# Designing a minibinder against a phage-associated protein

The target was a phage-associated protein from Alphaproteobacteria.

Target sequence: MTRAIDVAKILHLNGGELIGKTRLQKSFYFLEKFGLGFGFDFQYHHYGPYSEELATAIQDAIALGLVKQEKRVGSQAQPYSAFKLMTDVKDEPNDAARSKVLKMLAGHDAITLELAATADFLEVAGYDDPWAETVVRKASKASAERILKAKALLSDLAA

Starting minibinder sequence: SPLEKELREILKRKETGPQILERLERFKKEHKVTEEEEALIDALSERAREGKPITEKIIAETRRKIREWRQ

Computed backbone of the complex, before any changes:
């Protein structure tokens, strides 16, 4: 219940909807980074930092009727999930700061979020050049333009 | 597929973590990989760095999780 409510909280602060599993995971990753999270642990996964606890929490929120998952079709017929808030959410003291982070993330696509989160995780893990390692691991996604955007995002979040 | 052949060689030869990493890195340099293939290689490389075994079961489980992630 508590973890499911945490997911509903973030959907509320994100305007009642959140598009895609990547955005869900990386939004919580960055909230944890800045002390605004709910205690989800992140480990390196096939798409960068990932929390199994969060994956369970979203499924619980759906089962409890707090969140509705819709399957949608994007460009080139690629399926993706949209998560919609289905319950009322109470305001809490940290929510203003959380909203600020979420608004900054909303200005960037999911690939940029993945690249930024990957580089941040690798830096915390002790890599000397986390951006070079990110480019190696995510070569199919890591264009020079996207790396510049991901770097700008991390810089903006830290400001 | 070329990646399937490479993974079968890894399993057949019972290579060490460093050998597996070298093989997977070389594969990425020599082949154009799909996003799903890159995710699989990335996950297996991380497992090899951790010193954990790469088995047929692990490869299958990792593929399933990658496909489920997209849904």

All structures and binding effects described here were inferred by computation, not observed by experiment.

## 1. Design E46D

Within the binder, the E46D change decreased predicted affinity for the target. Glu46, on binder helix 3, had rested against the target's Tyr44 and formed a salt bridge with its Arg137. With Asp46, the complex could not be modeled reliably. Aspartate keeps the charge but is one methylene shorter, so reach probably mattered here. The starting design remained the parent sequence.

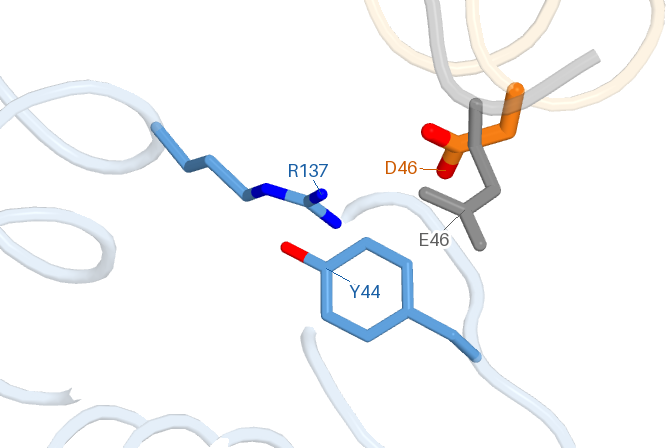
E46D near target Tyr44 and Arg137, with the old side chain in gray, the new one in orange and target residues in blue. Dashes in these pictures mark polar contacts in a single prediction; only those that persist from model to model count as bonds in the text.

## 2. Design I10L/D42K

The I10L/D42K variant was set against the parent sequence, and its predicted binding was inferior. Binder Ile10, on helix 1, had no steady target contact. Asp42, on helix 3, had hydrogen-bonded to target Tyr44, leaned against Arg137 and paired with Lys138. No dependable binding mode emerged. A lysine facing two positive residues is the likelier culprit, although neither mutation was tested alone. Both were dropped.

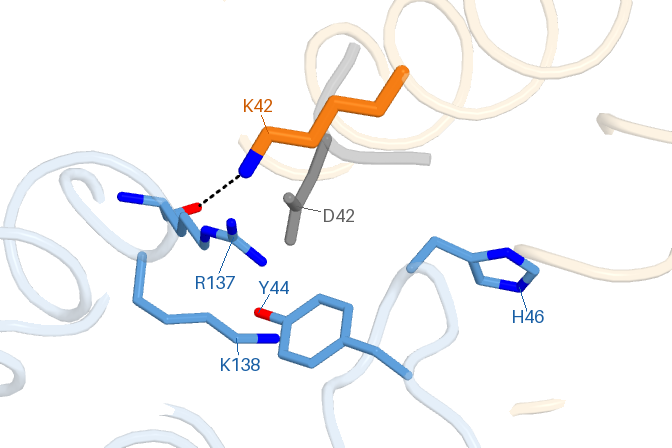
D42K beside target Tyr44, His46, Arg137 and Lys138.

## 3. Design E35D

Predicted binding by the E35D variant resembled that of the parent sequence. Glu35, on binder helix 3, had lain against target Lys141. Asp35 formed a salt bridge with that lysine and a hydrogen bond to target Tyr47. The new bonds brought no clear gain, which suggests that either acid suited this spot. Glu35 was retained.

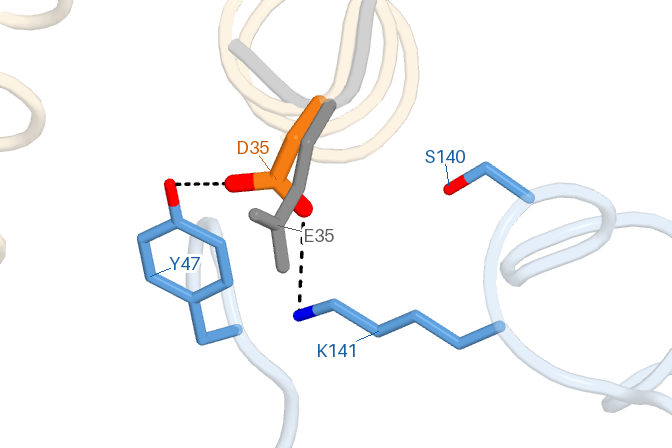
E35D with target Tyr47, Ser140 and Lys141.

## 4. Design T62S

The mutation modeled here was T62S, and it appeared to enhance binding. Thr62, on binder helix 4, had made no consistent contact, whereas Ser62 touched target His46 and hydrogen-bonded to it. Binder Lys65 also met His46, while binder Lys28 lost its hydrogen bond to the backbone of target Arg137. Removing threonine's methyl group may have let the hydroxyl approach the histidine. This design became the parent sequence.

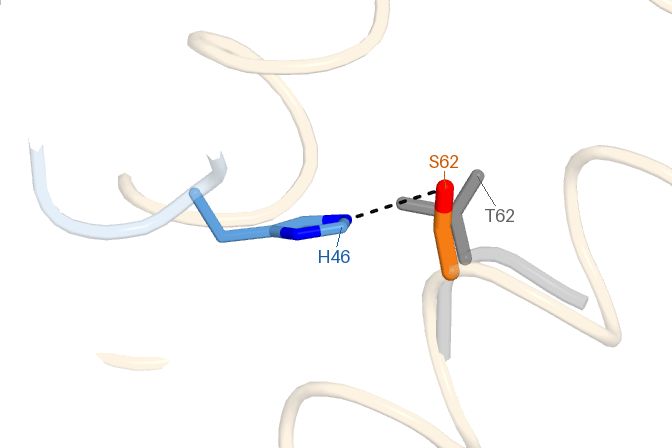
T62S next to target His46.

## 5. Design L11A/A43Y

Predicted affinity for the L11A/A43Y variant went up. Position 11, on binder helix 1, had no steady target contact before or after. On helix 3, Ala43 had touched only target His46, but Tyr43 spread across Tyr44, His45 and His46. Binder Asp42 also gained a salt bridge with target Arg137. A broad ring plausibly suited this aromatic loop, though its effect was not separated from that of L11A. Both mutations were carried forward.

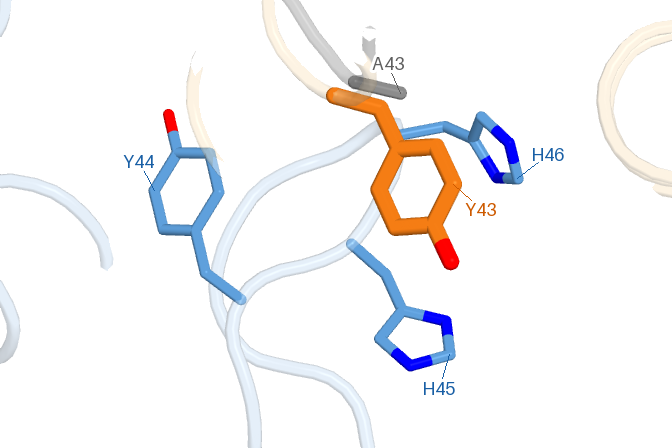
A43Y alongside target Tyr44, His45 and His46.

## 6. Design A39G

When A39G was made in this binder, predicted binding went down. Ala39, on helix 3, had nestled against target His46 and Tyr47, whereas Gly39 only grazed His46. The salt bridge from binder Glu35 to target Lys141 disappeared, as did the hydrogen bond from binder Ser62 to His46. With these neighbors around it, the methyl group seemed to help seat the target loop. The parent sequence kept Ala39.

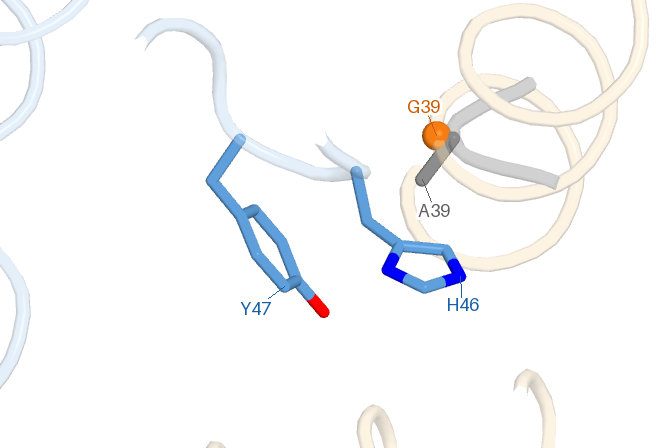
A39G facing target His46 and Tyr47.

## 7. Design A39E

The A39E change sharply decreased the binder's predicted affinity. The contacts of Ala39 with target His46 and Tyr47 gave way to an uncertain placement of the whole binder. Glutamate is both longer and charged, and the space beside those rings was probably too tight for it. The mutation was discarded.

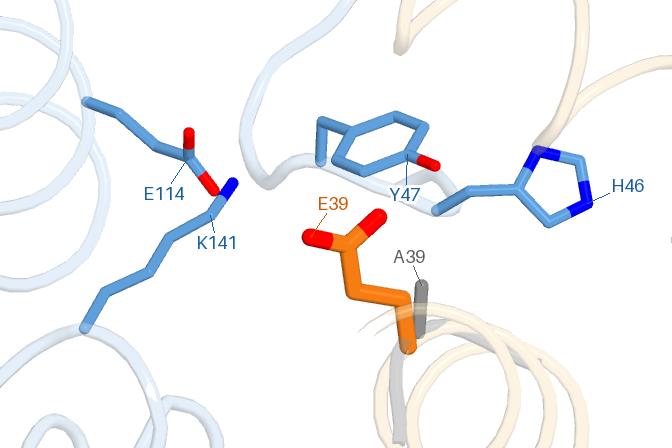
A39E laid onto the parent's pose, with target His46, Tyr47, Glu114 and Lys141.

## 8. Design E35S/S62G

Set against the parent sequence, the E35S/S62G variant was computed to bind far more weakly. Binder Glu35 had formed a salt bridge with target Lys141, and binder Ser62 had hydrogen-bonded to target His46. The variant had no trustworthy docked structure. It lacked both the charge and the hydroxyl, and glycine can also loosen a helix, so the cause could not be narrowed down. Neither mutation was kept.

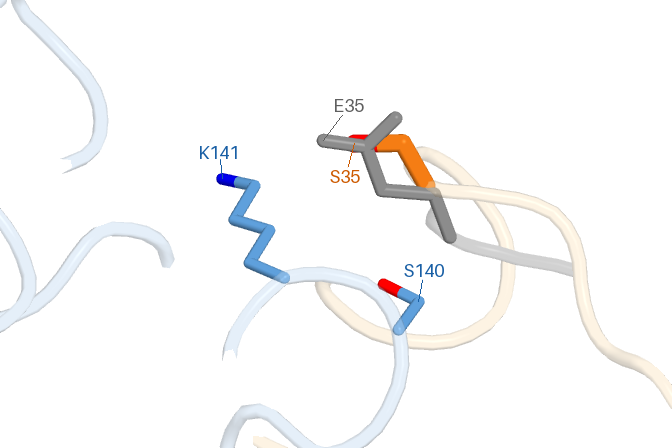
E35S near target Ser140 and Lys141.

## 9. Design I66S

Predicted binding by the I66S variant trailed far behind that of the parent sequence. Ile66, on binder helix 4, had pressed against target His46 and Tyr47, and with Ser66 the model found no convincing fit. A polar hydroxyl may have been poorly suited to a site covered by rings, and serine also favors helices only weakly. The parent sequence was unchanged.

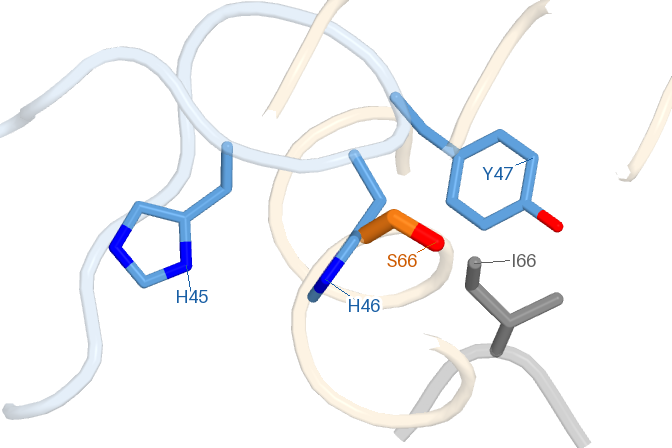
I66S laid onto the parent's pose, beside target His45, His46 and Tyr47.

## 10. Design K28F

Here K28F was modeled, and it appeared to impair binding severely. Lys28, on binder helix 2, had hydrogen-bonded to the backbone of target Val136. With Phe28, the binder's position was unresolved. A phenyl ring cannot donate such a bond to a backbone carbonyl, which may explain the loss. Lys28 stayed.

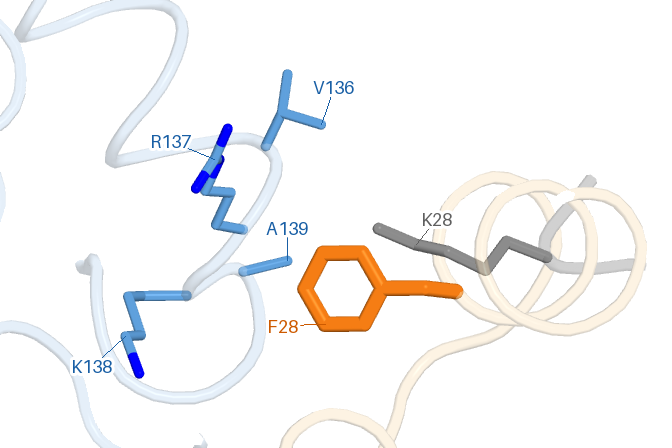
K28F near target Val136, Arg137, Lys138 and Ala139.

## 11. Design K28L

Predicted affinity for the K28L variant fell steeply. Leucine, too, had no means of replacing the lysine's hydrogen bond to target Val136, and again no reliable complex was obtained. An aromatic and an aliphatic residue had now fared alike, suggesting that the long reach and charged, polar tip of lysine were what counted. The mutation was dropped.

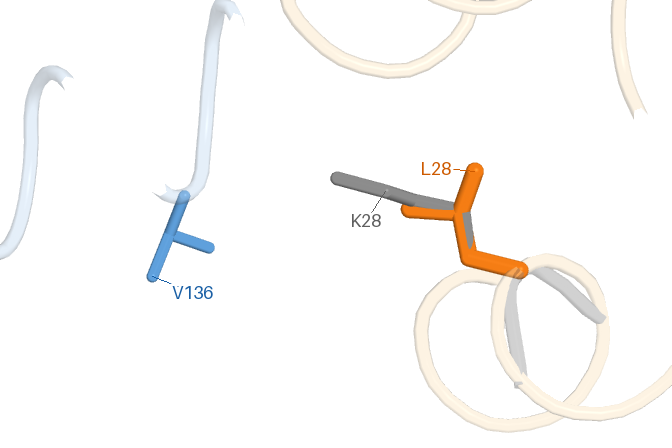
K28L laid onto the parent's pose, opposite target Val136.

## 12. Design K65F/R70K

With K65F/R70K made in binder helix 4, predicted binding went down greatly. Lys65 had contacted target His46 and formed a salt bridge with Glu52, while binder Arg70 had only brushed target Pro79. The variant could not be placed with confidence. Losing the salt bridge seems a larger disturbance than exchanging one positive residue for another, but the two were not separated. Neither was retained.

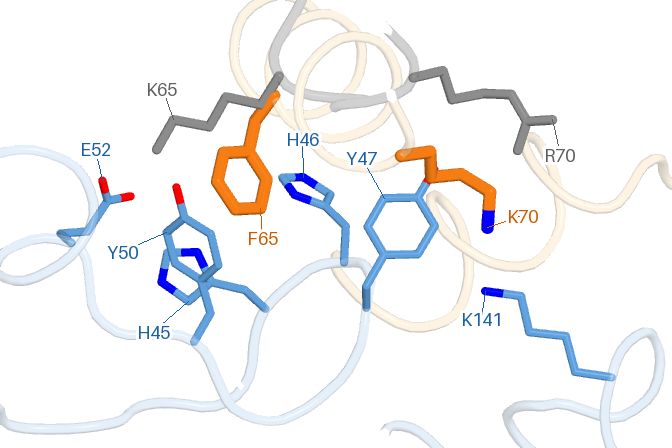
K65F/R70K laid onto the parent's pose, with target His45, His46, Tyr47, Tyr50, Glu52 and Lys141.

## 13. Design A39G/I66A

Within the binder, the A39G/I66A change greatly increased predicted affinity. Ala39 and Ile66 had both rested against target His46 and Tyr47. Gly39 now made only glancing contact with them, and the backbone of Ala66 hydrogen-bonded to Tyr47. Binder Ser62 exchanged its close packing with His46 for a hydrogen bond made through its own backbone. Binder Trp69 left target Lys21 and Thr22, reached His45 and hydrogen-bonded to Tyr50.

A39G alone had been unfavorable in the same parent sequence, so I66A made the difference when Gly39 was present. Whether I66A would help alone was not tested. Trimming both side chains may have let the target loop settle closer to the binder's backbone, with alanine remaining nonpolar and helix-friendly where serine had not. This design became the parent sequence.

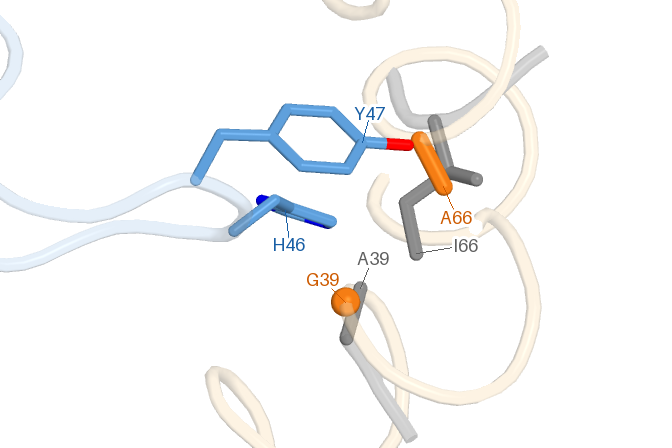
A39G/I66A around target His46 and Tyr47.

## 14. Design E46A/W69R

The E46A/W69R variant was compared with the new parent sequence, and its predicted binding was far inferior. Binder Glu46 had engaged target Tyr44 and Arg137. Binder Trp69, on helix 4, had covered target His45, Tyr47, Tyr50 and Glu52 and hydrogen-bonded to Tyr50. No credible arrangement remained. Losing either the salt bridge or the broad indole ring could account for this, and both mutations were discarded.

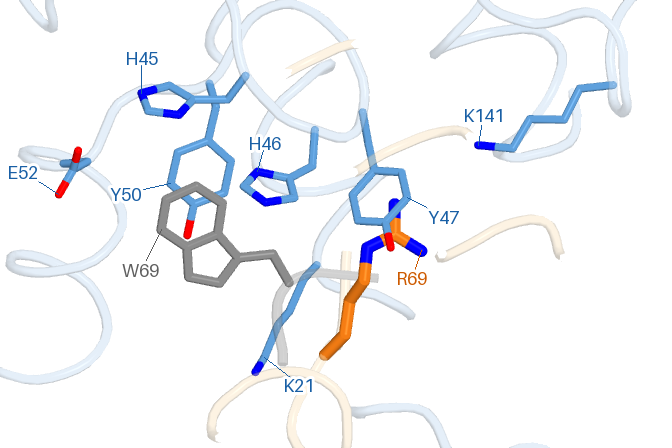
W69R laid onto the parent's pose, among target Lys21, His45, His46, Tyr47, Tyr50, Glu52 and Lys141.

## 15. Design E38Y/E68A

Modeled binding by the E38Y/E68A variant fell well short of that of the parent sequence. Glu38, on binder helix 3, had lain against target Lys138 and Ser140, hydrogen-bonding to the Ser140 side chain and the backbone of Ala139 and Ser140. Glu68, on binder helix 4, had bonded to target Lys21 through its own backbone. The variant's docking was uncertain. Alanine could in principle keep that backbone bond, so suspicion falls mainly on the lost carboxylate at position 38. Neither mutation was kept.

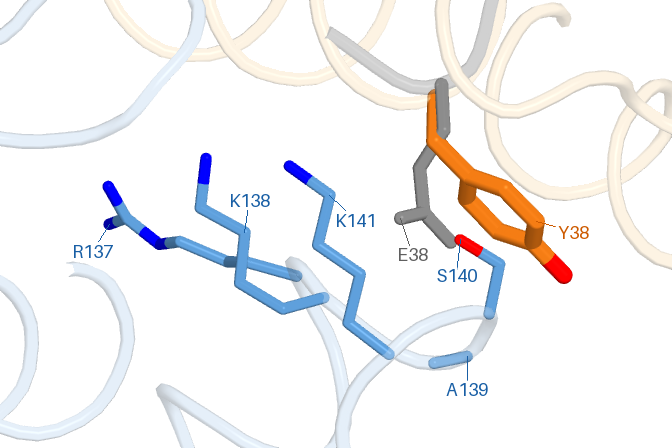
E38Y laid onto the parent's pose, beside the target stretch from Arg137 to Lys141.

## 16. Design E35A/E68R

Modeling E35A/E68R indicated severely impaired binding. The binder adopted a different pose, in which Ala35 had no steady contact to replace the salt bridge with target Lys141. Binder position 68, previously bonded to target Lys21, now used its arginine to hydrogen-bond to the backbone of Asp156 and Leu157 and to touch Ala159, at the target's C-terminus. Removing negative charge may have weakened attraction to the lysine-rich original site, but neither mutation was isolated. Both were dropped.

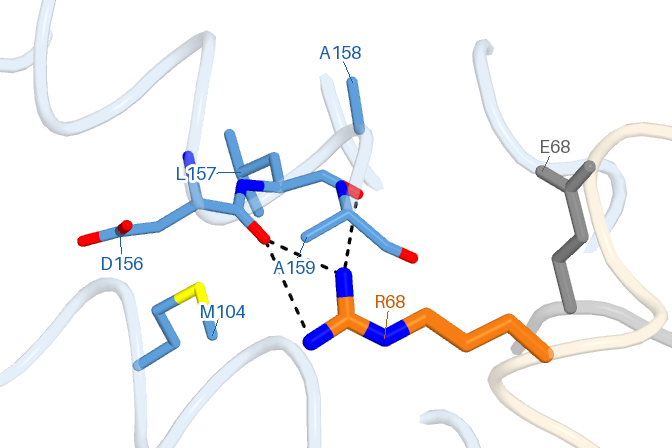
E68R with the old binder laid onto the new pose, near target Met104 and Asp156 through Ala159.

## 17. Design E38V/E46S

Predicted affinity for the E38V/E46S variant dropped markedly, and no binding mode was well supported. Valine could not reproduce the hydrogen bonds from binder Glu38 to target Ala139 and Ser140. Serine lacked the length and charge with which binder Glu46 had reached target Arg137. Either loss may have sufficed, and the parent sequence stood.

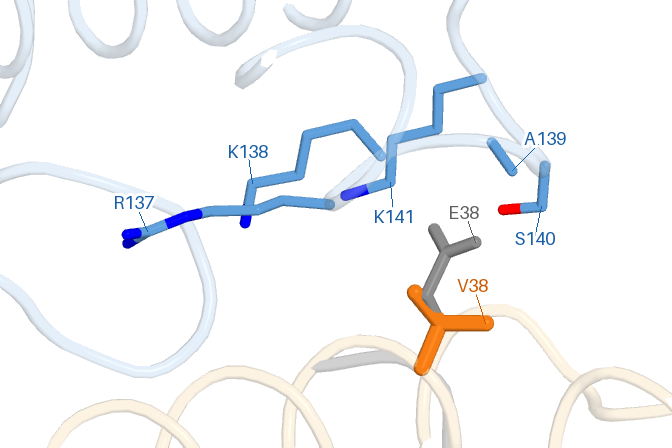
E38V laid onto the parent's pose, facing target Arg137 through Lys141.

## 18. Design E38R

When E38R was made in this binder, predicted binding went down sharply. Arg38 abandoned the glutamate's bonds to target Ala139 and Ser140, instead lying against Arg137 and hydrogen-bonding to the Val136 backbone. Binder Glu35, Leu40 and Glu46 gained contacts with target Ser140, His46 and Tyr127, respectively. However, binder Lys28, Glu35 and Asp42 lost interactions with target Val136, Lys141 and Tyr44. This single mutation suggested that the positively charged target loop called for a hydrogen-bond acceptor at position 38. Glu38 was retained.

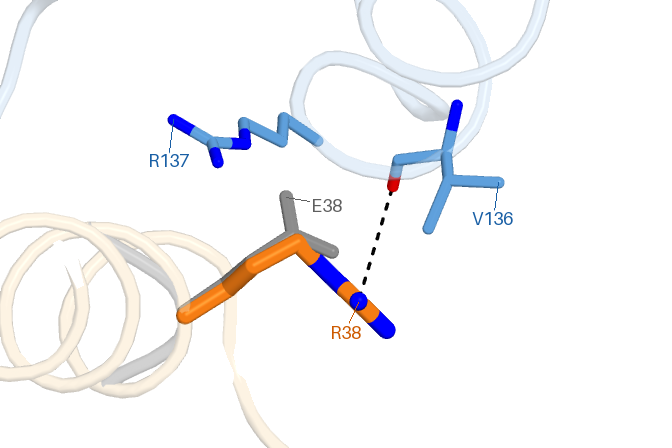
E38R with the old binder laid onto the new pose, beside target Val136 and Arg137.

## The best design and what the target favored

The best design was that of step 13, carrying L11A/A39G/A43Y/T62S/I66A. It was predicted to bind far better than the starting design, with a confidently modeled interface.

Final sequence: SPLEKELREIAKRKETGPQILERLERFKKEHKVTEEEEGLIDYLSERAREGKPITEKIIAESRRKAREWRQ

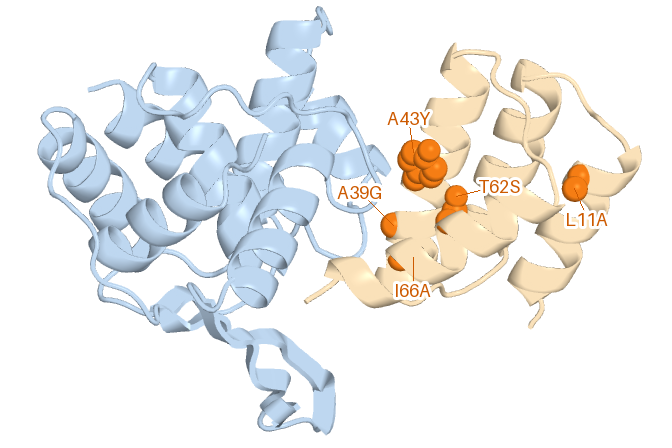
The whole final complex, with the target in pale blue, the binder in pale orange and side chains that differ from the start as orange spheres.

Along the target's basic stretch from Arg137 to Lys141, the predictions favored acidic residues on binder helix 3. Glu38 bonded to target Ala139 and Ser140, Asp42 paired with Lys138, and Glu46 reached Arg137, where the shorter aspartate fared worse. Position 35 accepted either acid opposite target Lys141. Nearby, binder Lys28 supplied a hydrogen-bond donor for the target's Val136 backbone.

Around the target's aromatic loop, from Tyr44 to Tyr50, the predictions favored small binder residues in the middle, namely Ser62 and the Gly39/Ala66 pair. These were flanked by the large rings of Tyr43 and Trp69, although neither ring was tested by a single mutation.

The predictions argued against hydrophobic residues at binder position 28, a positive charge at 38 and probably at 42, and stripping acids from helix 3. With their original neighbors, glutamate at 39 and serine at 66 were also disfavored, as was glycine at 39 while the bulky Ile66 remained.